Engineer: The target is a DUF6306 domain-containing protein from Bacillaceae, with the sequence: MGELINLLNSLLEAERAGVKTMDYLLKNYSSEQLKGKFKHVMADEAWSCAGLHESIVREGGVPSKATGDFTEKVMSKETLEEKLNLLNKGQGWVARKIDDALTYDIHEETRTFLIEMKNKHHDNISDMEKYLEESK

The starting minibinder is: RRRRRRRRRRRRRLARKIRNKYKEFQEKSKNSDNGDLLDLFLEIERLRDEYYDLDIEDDDDDRRRRRR

A model of the two together, with the target as the first chain:
Amino acid sequence: MGELINLLNSLLEAERAGVKTMDYLLKNYSSEQLKGKFKHVMADEAWSCAGLHESIVREGGVPSKATGDFTEKVMSKETLEEKLNLLNKGQGWVARKIDDALTYDIHEETRTFLIEMKNKHHDNISDMEKYLEESK
Amino acid sequence: RRRRRRRRRRRRRLARKIRNKYKEFQEKSKNSDNGDLLDLFLEIERLRDEYYDLDIEDDDDDRRRRRR
């Protein structure tokens, strides 16, 4: 129980950082194609924050109020390509942590949410990989 | 009893406010208006924290009653 709650809270903290990262990218990169993609990812990460809050409470925990440090890591990269590759690596990390959470005995509502969250992350990774390949 | 009823009403009002602000966030994320998406998200998070702080208070009250 405590290990599961710590895992779900690390996801929540990462997704909060993800929302802030997408805000950073939106404000600093103005391509209409990229703007649409960043807004879509931002919306999925905000959706994830809401669902993680509900899930943590459902599983008997207290949602963290902290935010992870991912935005600073993205800002430290020099090029947009480096920033987007790091974004995709971060989204991959989230998907793997969701798999870890799914190994626990959890309420069906939490399981359904985590599966949908994982699918959204994989879709967003695939979409960004396509963009990066096409822009070479 | 009255305190619990007031907290329940306050939680319901917060839940409506959260839903409405989240609808606003979703609408703005789909059109070309970017100007306050982060601010709106942070406000939604603050309201969520307030909502669950009230929920924790009800749990503590319930635990105290069971121990009697």

Analyst: All the structures and binding outcomes here are computed rather than measured.

Engineer: The first mutant of the binder carries K28M in helix 1, with L38I, F41M and R48Y in helix 2. K28 grazes target K39, L38 rests on target K20 and D23, F41 covers target R16, V19, A46 and C49, and R48 lies against target A50 and H53. Does this hurt or help binding?

Analyst: It is predicted to hurt badly, and no reliable bound arrangement emerges. Reshaping three packing residues at once probably spoils the fit of helix 2, though no single mutation can be blamed.

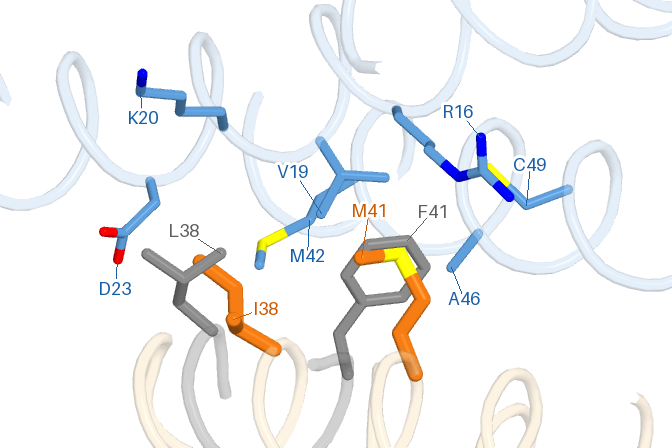
Binder mutations F41M and L38I beside target R16, V19, K20, D23 and A46, with old side chains gray, new ones orange and target residues blue. Each close-up shows one of several predicted models, with close polar atoms joined by dashes; only those that persist from model to model count as bonds in the text.

Engineer: Predict the consequence of Y22A, F41T, D49N and I56V. Y22 in helix 1 brushes target A43, A46 and W47. In helix 2, F41 fills the patch around target V19, D49 leans on target K65, and I56 just reaches target V62.

Analyst: Probably far weaker engagement. The binder has no clear placement. Threonine is much smaller and more polar than phenylalanine and may leave that patch uncovered, although the other mutations could contribute.

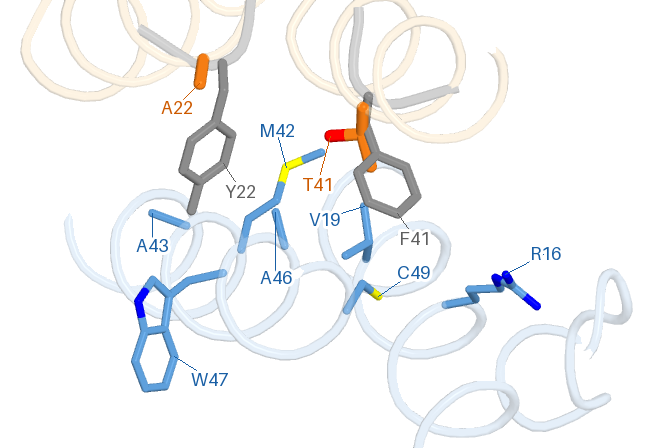
Binder mutations F41T and Y22A with target V19, A43, A46, W47 and C49.

Engineer: Binder loop residue N34 hydrogen-bonds to target K39. In helix 2, R48 meets target A50 and H53, Y52 meets target H53 and V57, and D53 forms a salt bridge with target K65. With N34S, R48Q, Y52M and D53R, would the binder hold on more firmly?

Analyst: No, less firmly, by prediction. Q48 retains target H53 and M52 sits on target V57 and P63, but S34 and R53 have no lasting partners. Binder F25 gains target M42 and A43, while L38 loses target K20. The lost polar bonds, and a positive charge placed near a lysine, may explain the decline.

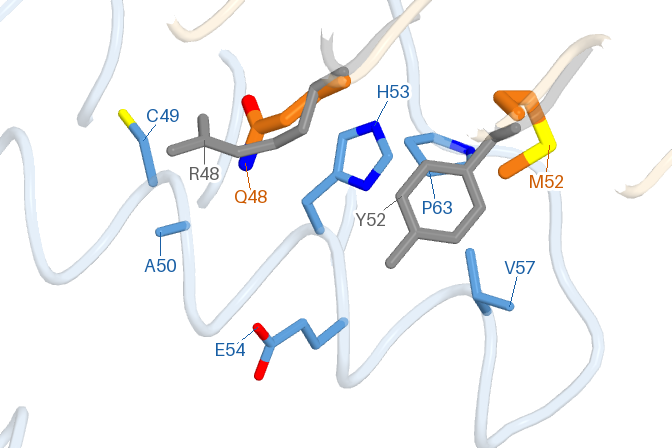
Binder mutations Y52M and R48Q with target A50, H53, V57 and P63.

Engineer: Does binding get worse or better with D33N, L37I, L42I and D53M? Loop residue D33 skims target K39. In helix 2, L37 presses on target M42, L42 grazes target K20, and D53 pairs with target K65.

Analyst: Much worse, most likely, with no convincing complex. Isoleucine branches close to the backbone and suits a helix less well than leucine, which may compound the loss of the salt bridge.

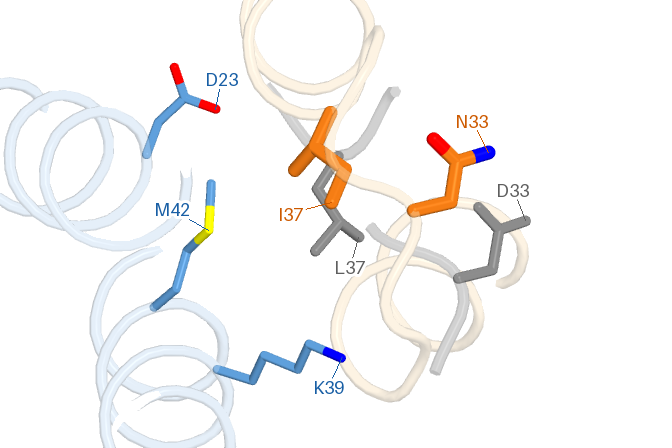
Binder mutations L37I and D33N with target D23, K39 and M42.

Engineer: Choose a label for F41L with L42I: beneficial, detrimental or neutral. F41 spans target R16, V19, A46 and C49, while its neighbour L42 hardly reaches target K20.

Analyst: Strongly detrimental, in the prediction. The binder finds no settled position. Leucine is still hydrophobic, so the size and flat shape of the ring may matter, but L42I also appears in the previous mutant and could share the blame.

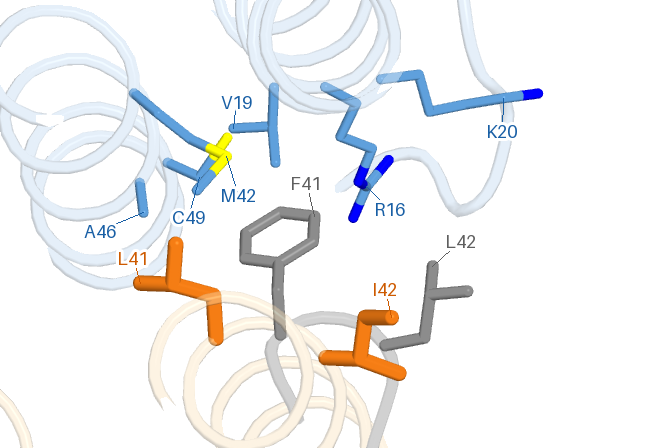
Binder mutations F41L and L42I with target R16, V19, K20, A46 and C49.

Engineer: Do Y22F and D61E leave binding better or worse than in the working design, still the starting sequence? Y22 lightly touches target A43, A46 and W47, and D61, far along helix 2, has no stable contact.

Analyst: Neither; predicted binding looks about equal. F22 settles against target A46 and W47, binder F25 gains target A43, and E61 stays free. The tyrosine hydroxyl seems dispensable.

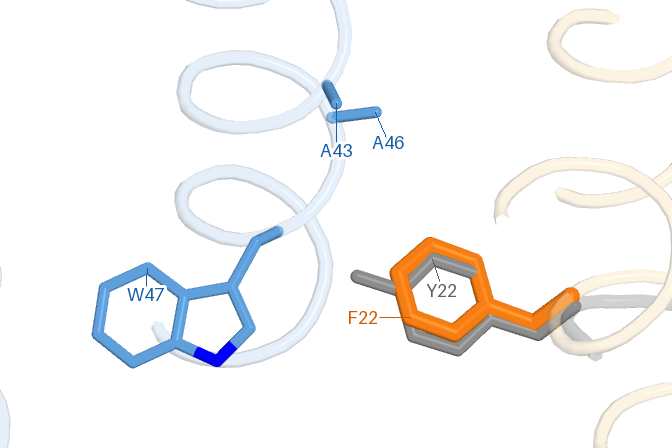
Binder mutation Y22F with target A43, A46 and W47.

Engineer: Say whether Y22V, N31Q, L38Q and D49Y hurt or help. Y22 skirts the area around target W47, loop residue N31 makes a backbone hydrogen bond with target K39, L38 contacts target K20 and D23, and D49 contacts target K65.

Analyst: Neither, as modelled. V22 loses contact, Q31 keeps the backbone bond, and Q38 keeps only target D23. Y49 lies against target H53, P63 and K65, and hydrogen-bonds to target R16 and the backbone of target S64. Gains from that ring may offset losses elsewhere.

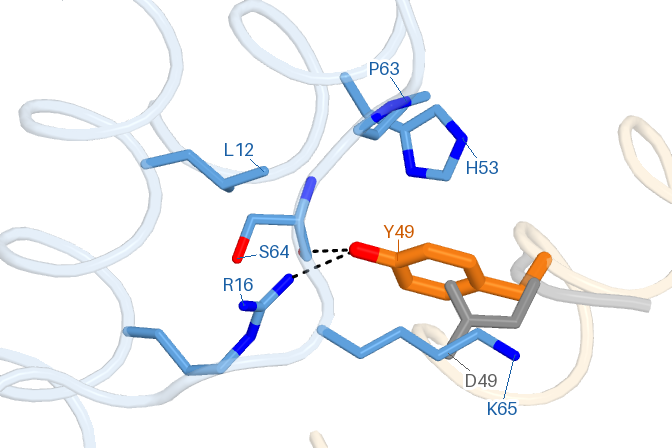
Binder mutation D49Y with target R16, H53, P63, S64 and K65.

Engineer: What do K28D and D33Y do to engagement? K28 in helix 1 and D33 in the loop both make only glancing contact with target K39.

Analyst: Engagement is predicted to weaken. D28 has no regular partner, Y33 still only grazes target K39, and binder F25 gains target A43. These small shifts do not explain the decline.

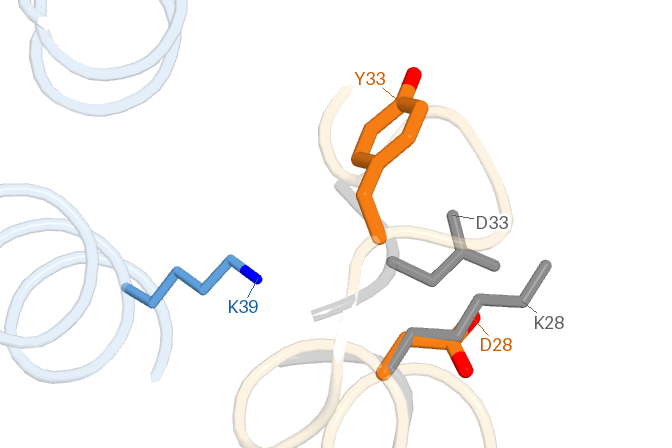
Binder mutations D33Y and K28D with target K39.

Engineer: S29 in binder helix 1 brushes target K39 and A43, and N34 hydrogen-bonds to that same lysine. Would S29A with N34S give a firmer hold?

Analyst: No, the expected hold is about as firm as before. A29 keeps the light contacts, and S34 merely skims target K39. Binder Y22 gains a hydrogen bond to the backbone of target W47, and binder S32 gains a backbone bond with target K39, perhaps compensating for the one lost.

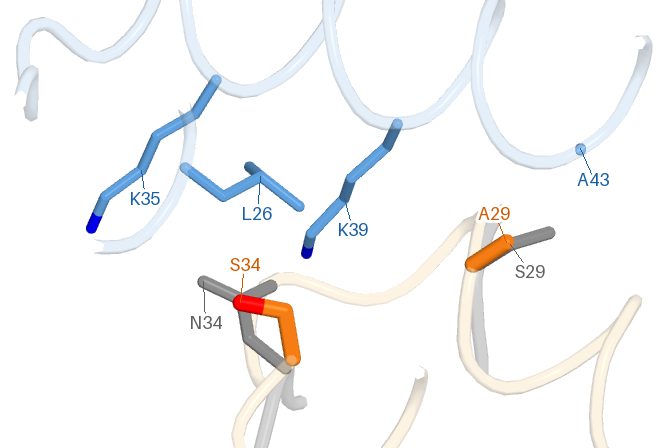
Binder mutations N34S and S29A with target K35, K39 and A43.

Engineer: Is binding worse or better with F25K and D33L? F25 in helix 1 rests on target A46, and D33 is at the fringe of target K39.

Analyst: Far worse, most likely, and no dependable complex is predicted. An alanine surface offers nothing to balance a lysine's charge, so F25K is a plausible cause, though it is not separated from D33L.

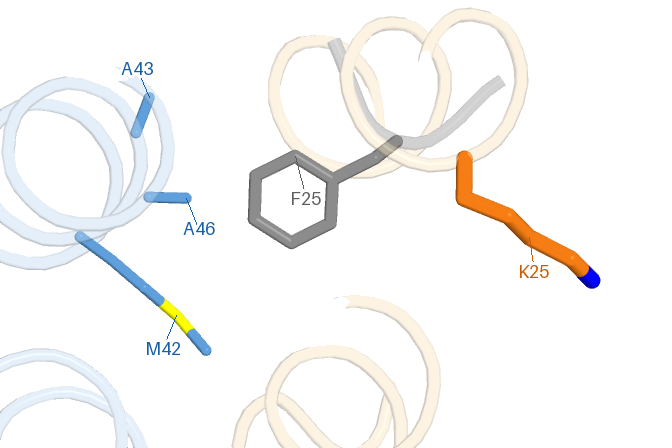
Binder mutation F25K, overlaid on the earlier design's pose, with target M42, A43 and A46.

Engineer: Is N34D with Y51R beneficial, detrimental or neutral? N34 has its hydrogen bond to target K39, and Y51 in helix 2 makes no lasting contact.

Analyst: Beneficial, by prediction, and this mutant becomes the working design. D34 only grazes target K39 and R51 has no steady partner, so the contacts do not explain the gain. Longer-range attraction between the aspartate and target lysines is one possibility.

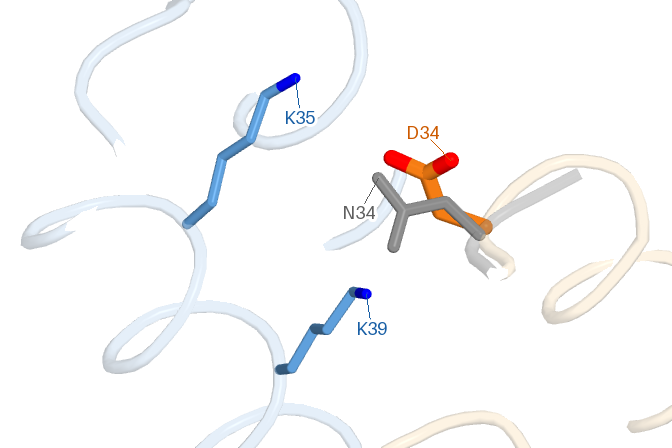
Binder mutation N34D with target K35 and K39.

Engineer: With D34 and R51 carried forward, do S29E and E45P leave binding better or worse? S29 lightly meets target K39 and A43, and E45 in helix 2 forms a salt bridge with target R16.

Analyst: Much worse, as computed, with no well-defined binding mode. Proline removes the charge and cannot donate the backbone hydrogen bond a helix needs, so it may distort the middle of the binding face.

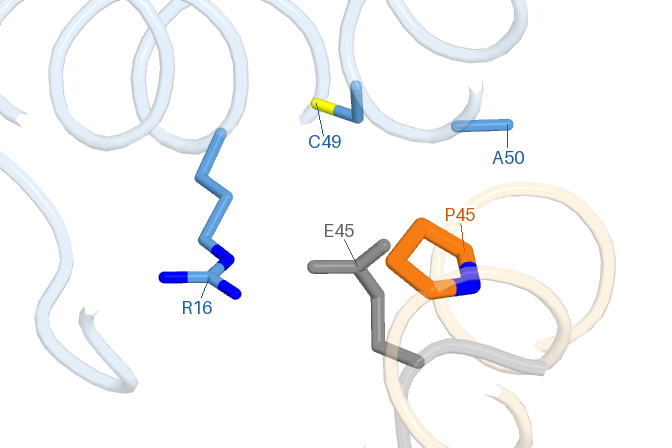
Binder mutation E45P with target R16, C49 and A50.

Engineer: Do L38P and F41D hurt or help? In the working design, L38 sits on target K20 and D23, and F41 on target V19, A46 and C49.

Analyst: They are expected to hurt severely. The binder cannot be placed with confidence. Proline probably disturbs helix 2, while aspartate would bury a charge against a largely nonpolar patch.

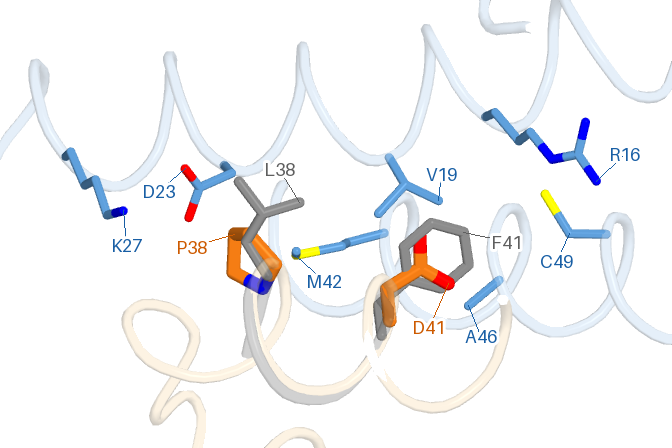
Binder mutations F41D and L38P, overlaid on the earlier design's pose, with target V19, D23, A46 and C49.

Engineer: Predict the effect of R11I, S32D, D34S and Y52F. R11 in helix 1 has no stable contact, loop residues S32 and D34 skim target K39, and Y52 now lies on target V57, V62 and P63.

Analyst: Probably weaker engagement. F52 keeps the same partners, both loop residues still skim target K39, and I11 stays free. The contacts leave this unexplained, although the mutant does remove the recently acquired aspartate.

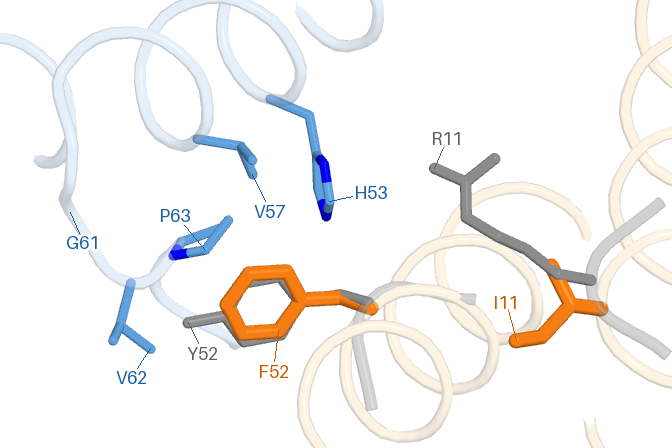
Binder mutations Y52F and R11I, shown with target V57, V62 and P63.

Engineer: Would the binder grip more firmly with Y22F, E45L, Y52W and D53E? Y22 brushes target A46 and W47, E45 pairs with target R16, Y52 covers target V57, V62 and P63, and D53 now only grazes target K65.

Analyst: No, far less firmly, according to the prediction, and no clear complex forms. Y22F is tolerated in an earlier mutant, so suspicion falls more on the lost salt bridge or the bulk of tryptophan.

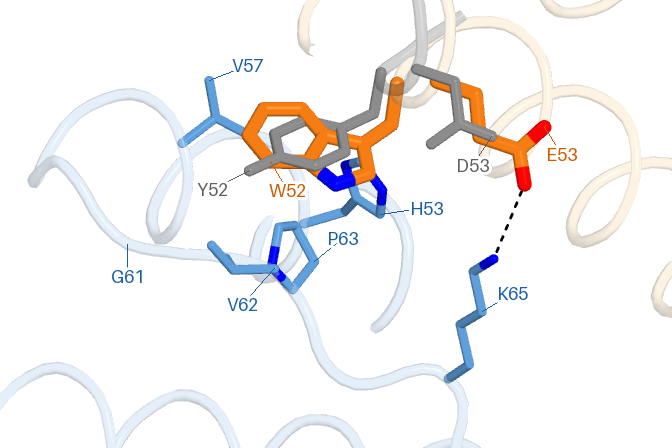
Binder mutations Y52W and D53E with target V57, V62, P63 and K65.

Engineer: Does binding worsen or improve with L37A and E45Y? L37 leans on target M42, and E45 balances the charge of target R16.

Analyst: It most likely worsens greatly, leaving the binder's position uncertain. Alanine may be too short to reach the methionine, and tyrosine cannot replace the charge pair. Either loss could be responsible.

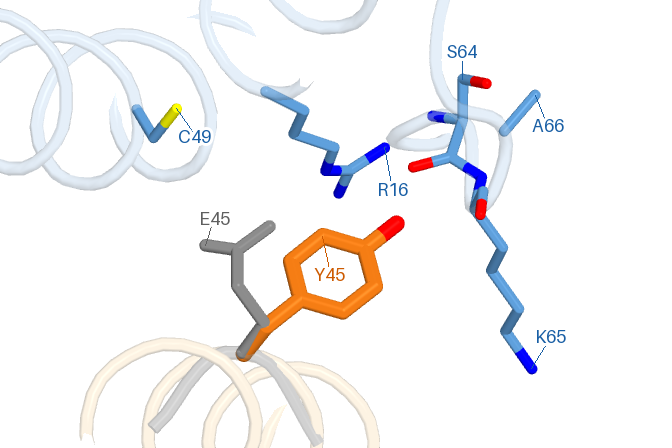
Binder mutation E45Y, overlaid on the earlier design's pose, with target R16, C49 and K65.

Engineer: Label F25P, F41L, R48I and D49S together as beneficial, detrimental or neutral. F25 meets target A46, F41 meets target V19, A46 and C49, and R48 meets target A50 and H53. D49 hydrogen-bonds to target H53 and touches target K65.

Analyst: Highly detrimental, as modelled, with no trustworthy bound structure. Both helices lose an aromatic ring and helix 1 acquires a proline, so the damage probably has several sources.

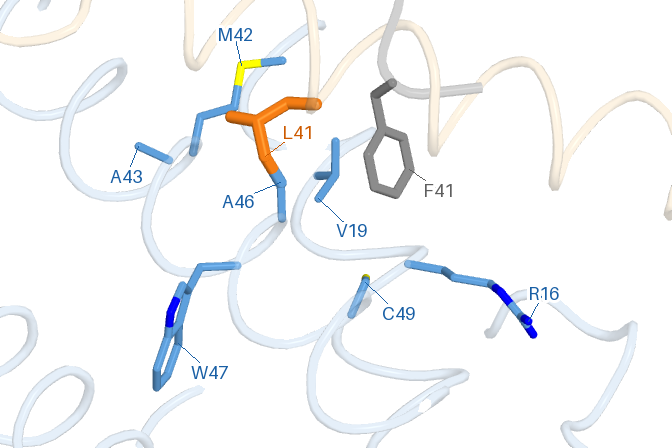
Binder mutation F41L with target R16, V19, A46 and C49.

Engineer: Do R1S, Q26M, D33S and D49F leave binding better or worse than in the working design? R1 at the chain's start and Q26 in helix 1 lack steady contacts, D33 skims target K39, and D49 engages target H53 and K65.

Analyst: Better, by prediction, and all four mutations join the working design. M26 reaches target A43 and W47, S33 makes a backbone hydrogen bond with target K39, and F49 lies across target H53, P63 and K65. S1 stays free, while binder R51 gains a salt bridge with target E54. Broader nonpolar packing from both helices is a likely reason, but no mutation is isolated.

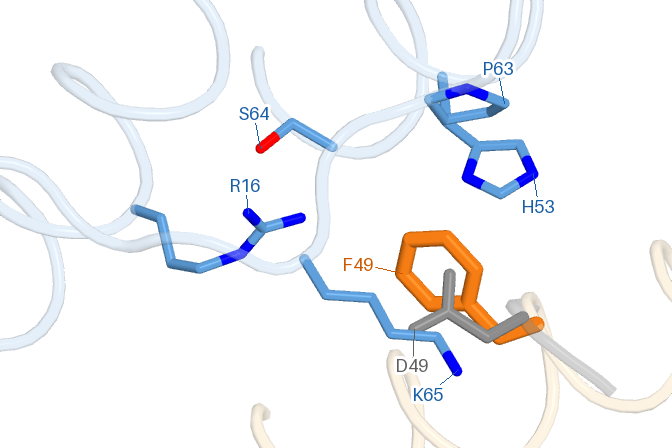
Binder mutation D49F with target H53, P63 and K65.

Engineer: Say whether F25L, S33T, L38I and E45D hurt or help. F25 rests on target A43 and A46, S33 has its backbone bond with target K39, L38 contacts target K20 and D23, and E45 both lies against target R16 and pairs with its charge.

Analyst: They are predicted to hurt, so they are not kept. T33 retains the backbone bond and I38 adds target V19 and M42, but L25 scarcely reaches target A46. D45 keeps the salt bridge without the packing, and binder M26 loses target W47. The smaller side chains at binder positions 25 and 45 may cost more than isoleucine adds.

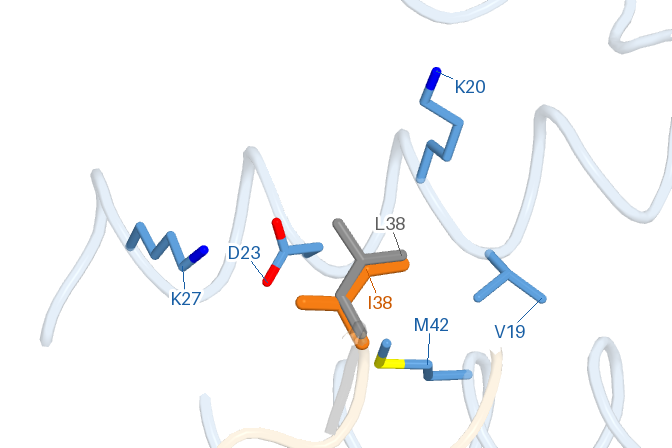
Binder mutation L38I with target V19, K20, D23 and M42.

Engineer: Which design is best overall?

Analyst: The one carrying R1S, Q26M, D33S, N34D, D49F and Y51R. It is predicted to bind far better than the start, with a confidently modelled interface. Its sequence is: SRRRRRRRRRRRRLARKIRNKYKEFMEKSKNSSDGDLLDLFLEIERLRFERYDLDIEDDDDDRRRRRR

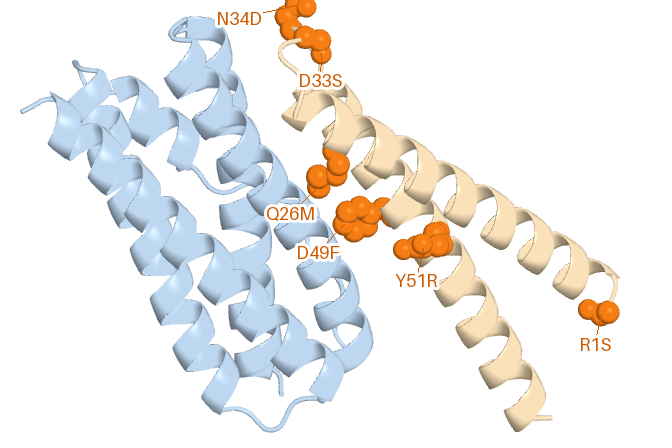
The whole final complex, with the target pale blue, the binder pale orange and side chains that differ from the start as orange spheres.

Engineer: What does this target want from a binder?

Analyst: The predictions favor a nonpolar core edged by complementary charges, though every mutant combines mutations, so individual roles are inferred. On binder helix 2, they favor phenylalanine at 41 over target V19, A46 and C49, with leucine at 37 against target M42 and at 38 against target K20 and D23. Further along, they favor glutamate at 45 for target R16, arginine at 48 across target A50 and H53, and arginine at 51 for target E54. Aromatic rings at binder 49 and 52 cover the area around target H53, V57 and P63.

On binder helix 1, phenylalanine at 25 and methionine at 26 suit target A43, A46 and W47. The binder loop holds target K39 through backbone bonds at 31 and 33, with aspartate at 34 nearby.

The predictions disfavor mutants that put proline in either helix, replace the rings at binder 25 or 41 with smaller or charged side chains, or remove the negative charge at binder 45.